# Side-chain edits in a minibinder against LAAC

The target was LAAC from Bacillales: MANKTIVEKLKLNNYPSKVIINLPEPERPLFNQLMDYDHTYCKDKYDLIVIFVLTLDELKDRILDIIEHNRLNKNGYMYIAYPKKGNKIYPNYVHRDEIFPSLNVDDEGYVGNSTIKFARMVSLNETFTIIGLKEFASGKGKKSTASSQCVDDYIDYISHIEAYLSTKSALLEFYKKLTPGYRKDWARYVYSAKQDATRNKRLTEMEMILGKGFKSKDLYRQSLS

The starting binder had 63 residues: MTQKEAMQIVFRIIDDYPELKEIADKHPDEFDEFLDKINDGYFLDETPDEFEELFKSFLKSLQ

Predicted complex (target, then binder):
Amino acid sequence: MANKTIVEKLKLNNYPSKVIINLPEPERPLFNQLMDYDHTYCKDKYDLIVIFVLTLDELKDRILDIIEHNRLNKNGYMYIAYPKKGNKIYPNYVHRDEIFPSLNVDDEGYVGNSTIKFARMVSLNETFTIIGLKEFASGKGKKSTASSQCVDDYIDYISHIEAYLSTKSALLEFYKKLTPGYRKDWARYVYSAKQDATRNKRLTEMEMILGKGFKSKDLYRQSLS
Amino acid sequence: MTQKEAMQIVFRIIDDYPELKEIADKHPDEFDEFLDKINDGYFLDETPDEFEELFKSFLKSLQ
Repeated sequence: MANKTIVEKLKLNNYPSKVIINLPEPERPLFNQLMDYDHTYCKDKYDLIVIFVLTLDELKDRILDIIEHNRLNKNGYMYIAYPKKGNKIYPNYVHRDEIFPSLNVDDEGYVGNSTIKFARMVSLNETFTIIGLKEFASGKGKKSTASSQCVDDYIDYISHIEAYLSTKSALLEFYKKLTPGYRKDWARYVYSAKQDATRNKRLTEMEMILGKGFKSKDLYRQSLS
Repeated sequence: MTQKEAMQIVFRIIDDYPELKEIADKHPDEFDEFLDKINDGYFLDETPDEFEELFKSFLKSLQ
């Protein structure tokens, strides 16, 4: 019976510096396995921040405070626990559909003008839902302005796929209509291969899969089941 | 559809379908990878209905 605790499910002990703010007494046993966490902000930055809130306004204020004051270390994670609709403990709950508008989440998923996006949702118990947020910094507005080898390699990889498909206009058109994620995924799949022979096999595989109308290798594999 | 909309659909499905929530709870790494794909723009060309079916099918495939 693998009923993992929240500490195990989210691998919370992997974060060196930790804080849990407003932990209710009934929920305290759920975190008994968590080592060496603070109960208030007593360091400038943390790898893990967990905050319990009871209202949408509190949820909003806490997330924006973490962002504005840069309270997360690189690769850090913040979790906000809020009362579920229909919980039997609190008279209030947070309506899931109001969270994104209250934080001005944009179409790409960024909170306001930050590099923070929602990345996780897990049930803590019958009372609380936990949502997780982390940084997705690498993509925000930097590709065209960065003068780095990584930017050139990314452009080259996609350009190489397009050049390969250039004699097969229907496949090239299909590839160009793919979303940025799928185009990048194909380029990474092909050009992460170190051997020319492996790279060529992956190009041939890509041709077959795109030719069958599938956006990715995973979607193609799912169709065979 | 936008990445924001896709994430909102995921959150709604997990809240509204206990059997699917249970699957996601048992497969946290796979679920996290799916959410990362949303945030990487993999599903921008799906309609909301197509994406909802794709997400439900993804979870059922983990059983």

The binder's first helix lay against target Arg96, Phe100, Phe118, Met121 and the loop around Asp107. Its third helix crossed the strand from Lys117 to Arg120, and the following loop reached target residues Thr179 to Asp185. All structures and binding outcomes here were computed, not measured. Each candidate was made from the incumbent, the best design so far, and compared with it. Edits always refer to binder residues.

## Asp29→Tyr

Asp29, in helix 3, formed a salt bridge with target Lys11. Carrying tyrosine, the binder made a predicted interaction that matched the incumbent's, and the edit was not kept. Tyr29 packed against Lys11 and hydrogen-bonded to the target's Glu8 backbone, perhaps offsetting the lost charge pair.

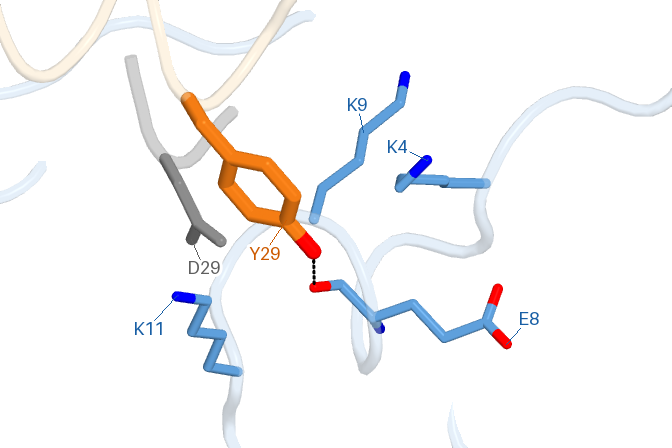
Asp29→Tyr near target Glu8 and Lys11, with the old side chain gray, the new one orange and target residues blue. In every panel, a dashed line is a polar contact in that particular model; the text counts only contacts that most of the models share.

## Gln3→Glu/Gly41→Ala

Gln3, in helix 1, touched target Glu108 and shared a backbone hydrogen bond with Asp107; the backbone of loop residue Gly41 bonded to target Thr179. This candidate was predicted to perform far worse than the incumbent. Glu3 added a salt bridge with target Lys117, but Ala41 made no stable contact. The loop may need glycine's flexibility, though neither edit was tested alone.

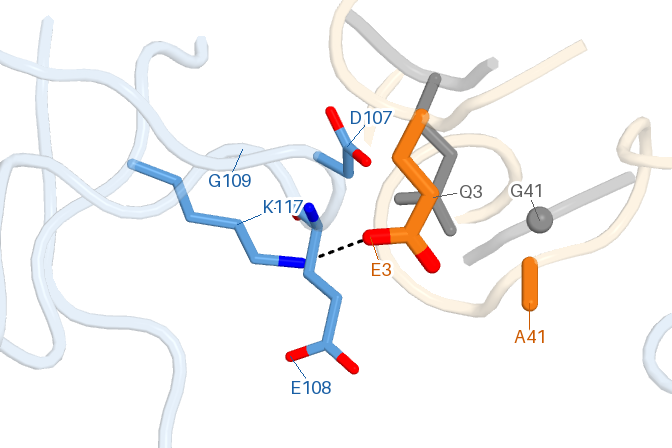
Gln3→Glu/Gly41→Ala, with target Asp107, Glu108 and Lys117.

## Lys4→Phe

Lys4, in helix 1, packed against target Phe100 and Val105 to Asp107, hydrogen-bonded to the backbone there and formed a salt bridge with Asp107. The variant was predicted to bind far less avidly than the incumbent. It could not be placed reliably on the target. Phenylalanine lacks lysine's charged tip, which this acidic loop probably required.

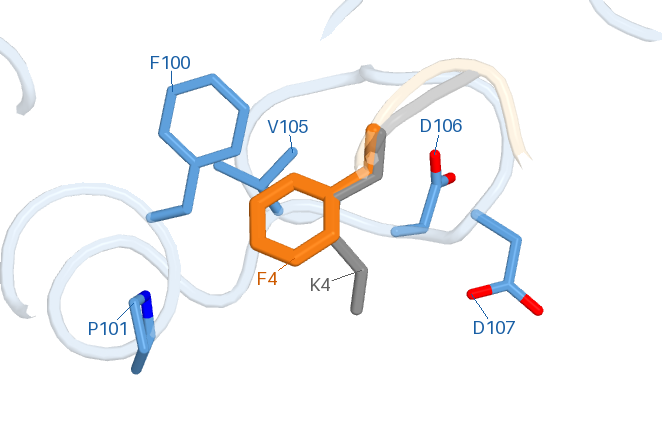
Lys4→Phe laid onto the earlier pose, beside target Phe100 and Asp107.

## Gln3→Arg/Lys4→Val

Both original residues gripped the target's Asp107 loop. With arginine and valine in their places, predicted affinity fell steeply, and again no dependable binding arrangement emerged. A positive charge next door evidently did not rescue the loss of Lys4, although Arg3 may have done harm of its own.

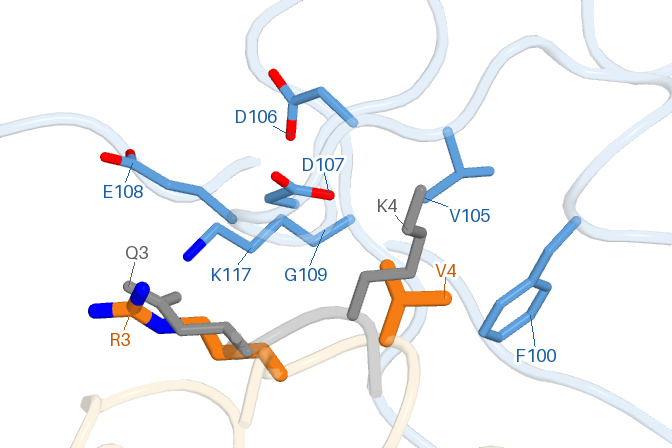
Gln3→Arg/Lys4→Val near target Phe100, Asp107 and Glu108.

## Asp16→Glu/Asp25→Asn

Asp16, in helix 1, grazed target Arg96, while Asp25, in helix 2, brushed target Lys9, Val122 and Ser123. Carrying both edits, the binder formed a stronger predicted interaction and became the incumbent. Both new residues remained peripheral, and binder Asp40 now sat near the like-charged target Asp152. These contacts did not explain the gain, and neither edit could be credited alone.

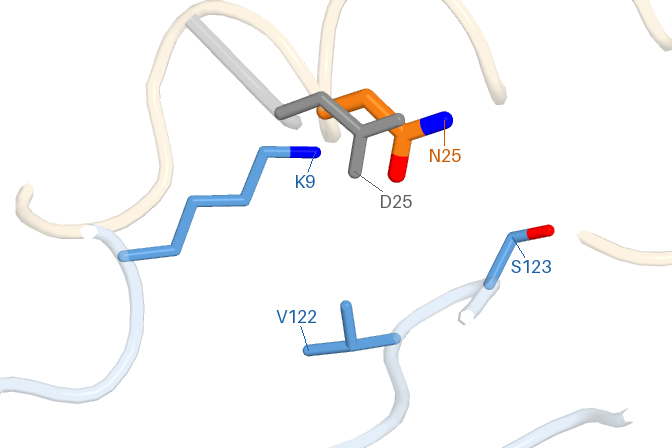
Asp25→Asn beside target Lys9, Val122 and Ser123.

## Gly41→Glu/Tyr42→Met

Both loop residues bonded to target Thr179 through their backbones; Tyr42 also packed against Gly181, Tyr182 and Asp185 and hydrogen-bonded to the last. This form performed worse than the incumbent in the prediction. Met42 kept the packing but lost the Asp185 bond, and Glu41 lay near target Glu108. Charge repulsion or the missing bond could have contributed.

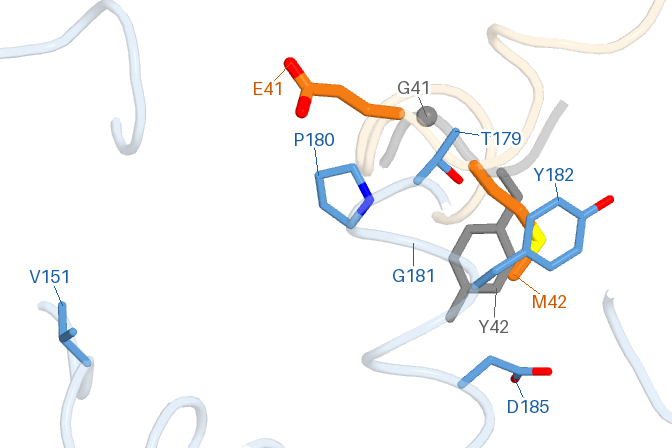
Gly41→Glu/Tyr42→Met, with target Thr179, Tyr182 and Asp185.

## Asn39→Met

Asn39, in helix 3, packed against target Lys117 and Phe136. Its backbone bonded to Lys117, and its side chain to the Phe118 backbone. The methionine variant was expected to bind far less avidly. It retained the packing but lost both hydrogen bonds, suggesting that the target's strand needed a compact polar partner.

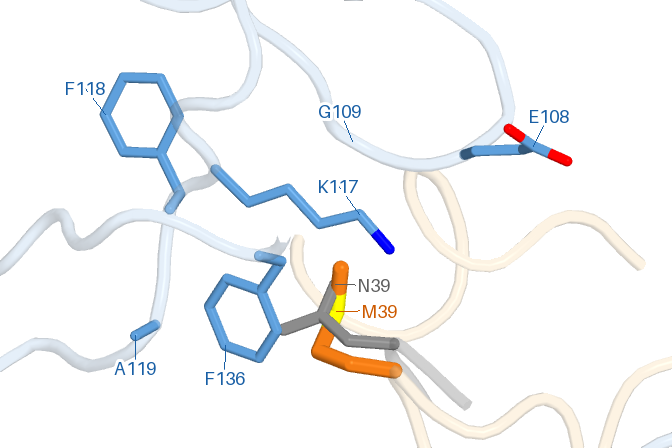
Asn39→Met among target Lys117, Phe118 and Phe136.

## Asn39→Trp/Tyr42→Gln

Asn39 bonded to the target's strand, and Tyr42 to its Asp185. With both replaced, predicted affinity dropped sharply. Trp39 kept a bond to the Phe118 backbone and reached target Glu108 and Gly109, but lost the Lys117 bond. Gln42 no longer touched Asp185. Tryptophan's bulk may have disturbed the fit, but this pair could not separate the causes.

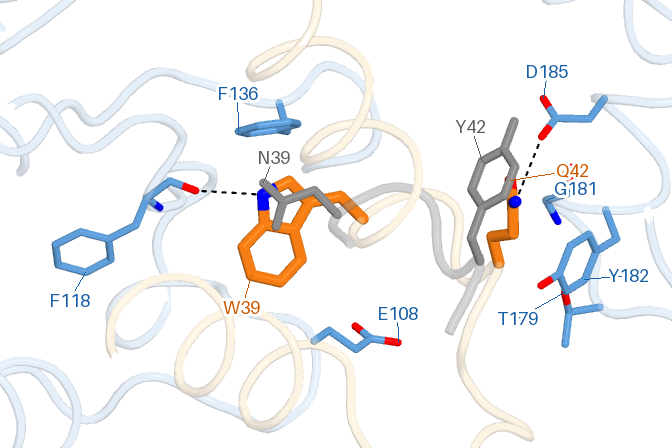
Asn39→Trp/Tyr42→Gln, with target Phe118, Phe136 and Asp185.

## Thr2→Ile/Gln3→Leu

Thr2 rested on target Asp107, and in the incumbent Gln3 also hydrogen-bonded to the target's Glu108 backbone. Carrying these edits, the binder formed a much weaker predicted interaction. Packing survived, but the Glu108 bond vanished, as did the bonds from binder Gly41 and Tyr42 to target Thr179. Two hydrophobic side chains may have suited this acidic patch poorly.

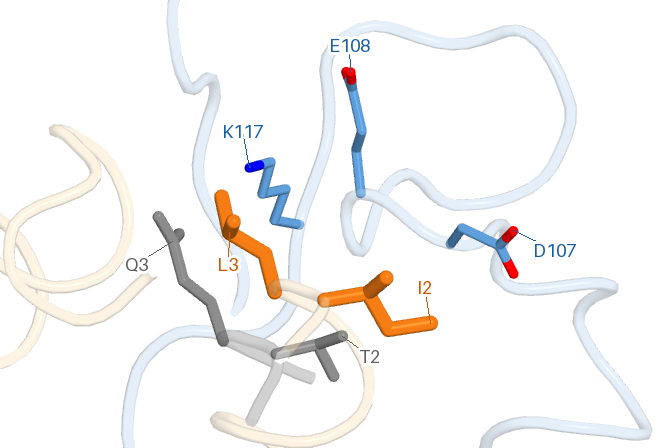
Thr2→Ile/Gln3→Leu near target Asp107, Glu108 and Lys117.

## Leu44→Phe

Leu44, in the loop after helix 3, packed against target Pro180. The phenylalanine form was predicted to perform far worse than the incumbent. The ring found no lasting contact, the binder shifted, and Gly41 lost its bond to target Thr179. The larger, more rigid side chain probably did not fit.

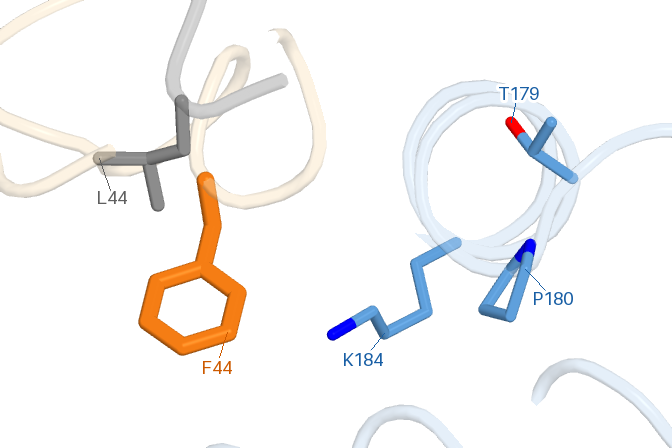
Leu44→Phe near target Thr179, Pro180 and Lys184.

## Ile14→Leu

Ile14, in helix 1, packed against target Met121. The leucine variant was predicted to bind less avidly than the incumbent. Leu14 did not maintain that contact. Since the two residues are isomers, the position of the branch probably mattered more than size or hydrophobicity.

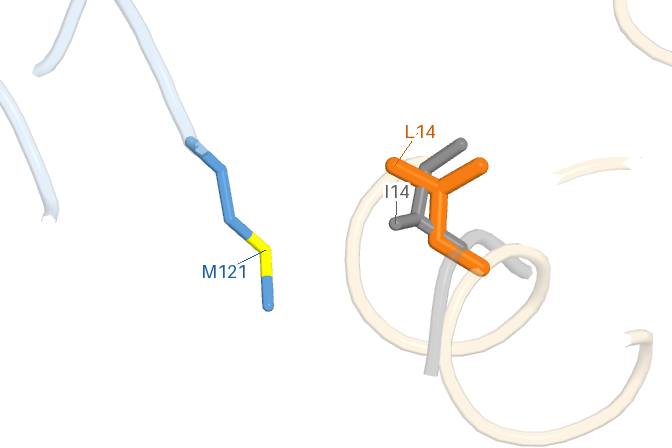
Ile14→Leu beside target Met121.

## Arg12→Lys

Arg12, also in helix 1, lay against target Arg96. With lysine there, predicted affinity held, and the incumbent stayed. Lys12 packed against the same residue, suggesting that either long, basic side chain would serve.

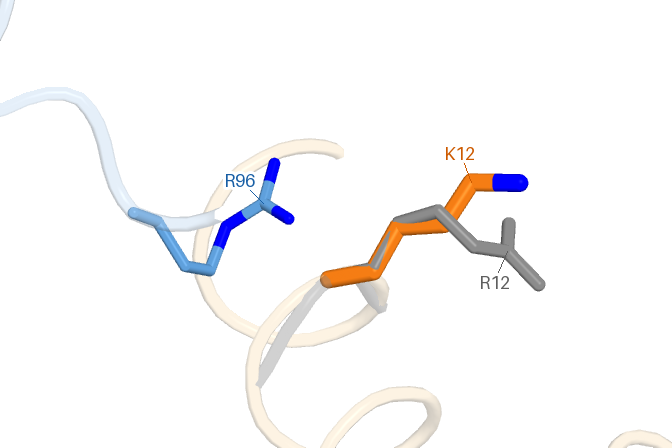
Arg12→Lys beside target Arg96.

## Tyr42→Gln

Tyr42, which touched target Gly181, Tyr182 and Asp185, was now replaced alone. The binder's predicted interaction matched the incumbent's, so tyrosine stayed. Gln42 lost Asp185 but kept the other packing and the backbone bond to target Thr179. The Asp185 bond thus seemed dispensable. This pointed to Trp39 as the main liability in its earlier pair and, less directly, to Glu41 in the pair with Met42.

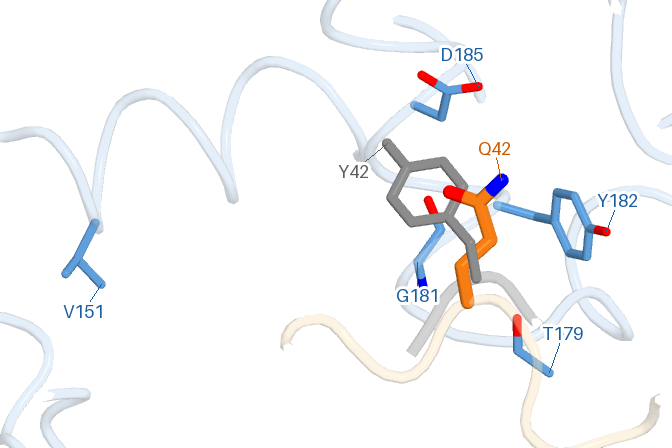
Tyr42→Gln near target Thr179, Gly181, Tyr182 and Asp185.

## Asp40→Arg

Asp40, at the end of helix 3, shared a backbone hydrogen bond with target Gly181 and sat near Asp152. The arginine form was predicted to perform better and became the incumbent. Arg40 formed a salt bridge with Asp152, packed against target Phe136 and Val151, and bonded through its backbone to Lys184. Turning repulsion into attraction, with added packing, apparently outweighed its nearness to target Lys134 and the loss of binder Asp36's salt bridge to that lysine.

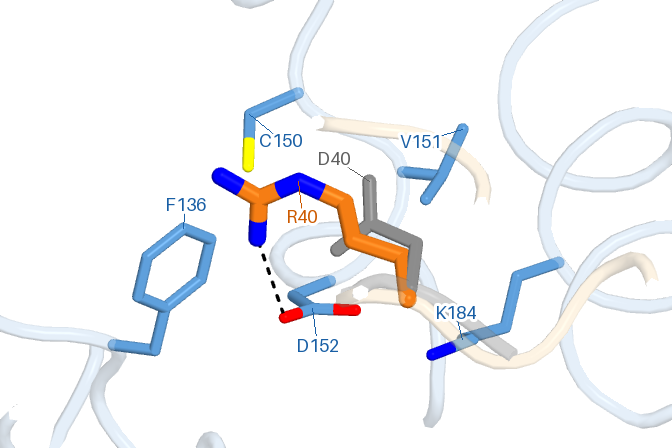
Asp40→Arg among target Phe136, Val151, Asp152 and Lys184.

## Arg40→Val

Arg40 spanned target Phe136, Val151 and Asp152. The valine variant was expected to bind less avidly than the incumbent. Val40 held no persistent contact and the binder moved, although Asp36 regained target Lys134. A short, neutral side chain presumably could replace neither arginine's reach nor its charge.

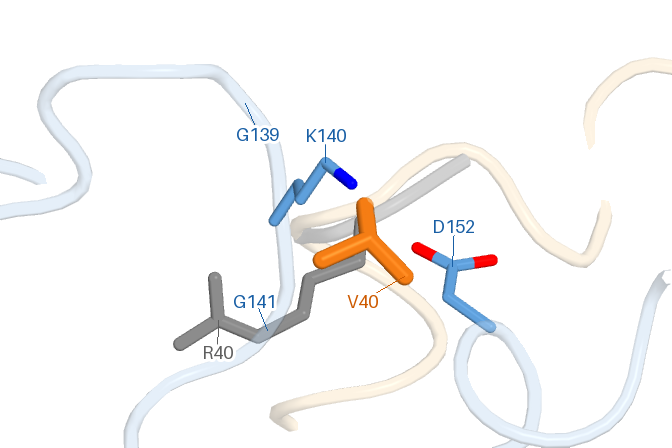
Arg40→Val with the old binder laid onto the new pose, showing target Lys140 and Asp152.

## Glu46→Asn

In the incumbent, loop residue Glu46 only skimmed target Lys215. With asparagine there, predicted affinity fell. Asn46 grazed target Tyr182 instead, the binder shifted, and Arg40 left target Phe136. Such slight local contacts did not clearly account for the loss.

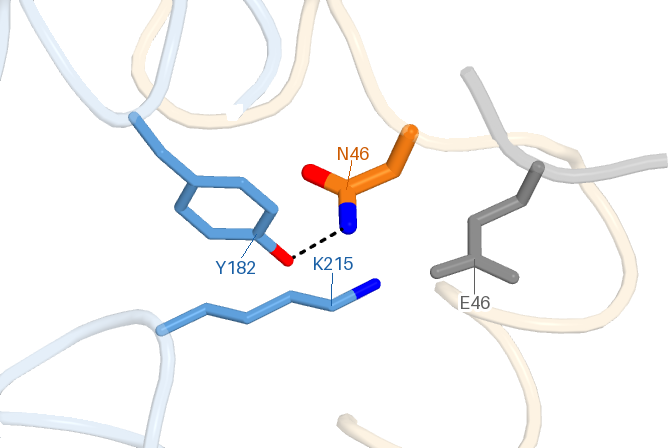
Glu46→Asn near target Tyr182 and Lys215.

## Phe11→Trp

Phe11, in helix 1, nestled among target Arg96, Phe100, Phe118 and Met121. Carrying tryptophan, the binder formed a predicted interaction on a par with the incumbent's, and the edit was not kept. Trp11 preserved those contacts and added target Ile131, so the pocket apparently accepted a larger ring without rewarding it.

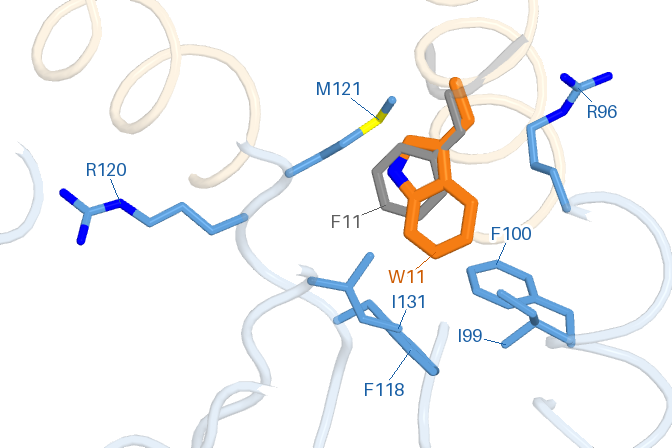
Phe11→Trp among target Arg96, Phe100, Phe118, Met121 and Ile131.

## What the predictions favor

The best design carried Asp16→Glu/Asp25→Asn/Asp40→Arg. Its interface was modelled with confidence, and it was predicted to bind better than the starting binder.

Its sequence was: MTQKEAMQIVFRIIDEYPELKEIANKHPDEFDEFLDKINRGYFLDETPDEFEELFKSFLKSLQ

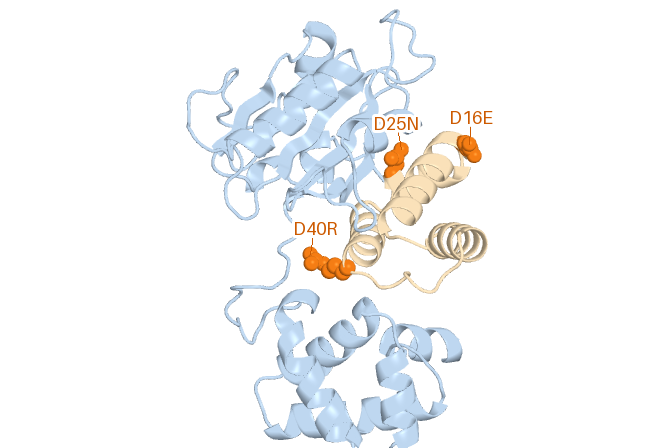
The final complex, with the target pale blue, the binder pale orange and the changed side chains as orange spheres.

Against LAAC, the predictions favored positive charge at two binder positions: lysine at 4, facing target Asp107, and arginine at 40, facing Asp152. They favored a small polar asparagine at 39 for the target's strand, an aromatic ring at 11, isoleucine at 14 against target Met121, and leucine at 44 against Pro180. Binder Asp15, Asp32 and Asp45 paired with target Arg96, Arg120 and Lys215, but were never varied.

Positions 12, 29 and 42 tolerated the single edits tried. The predictions argued against hydrophobic replacements at 4, 39 and 40, a ring at 44, and asparagine at 46. They also supported keeping Thr2, Gln3 and Gly41, though that evidence came only from combined edits.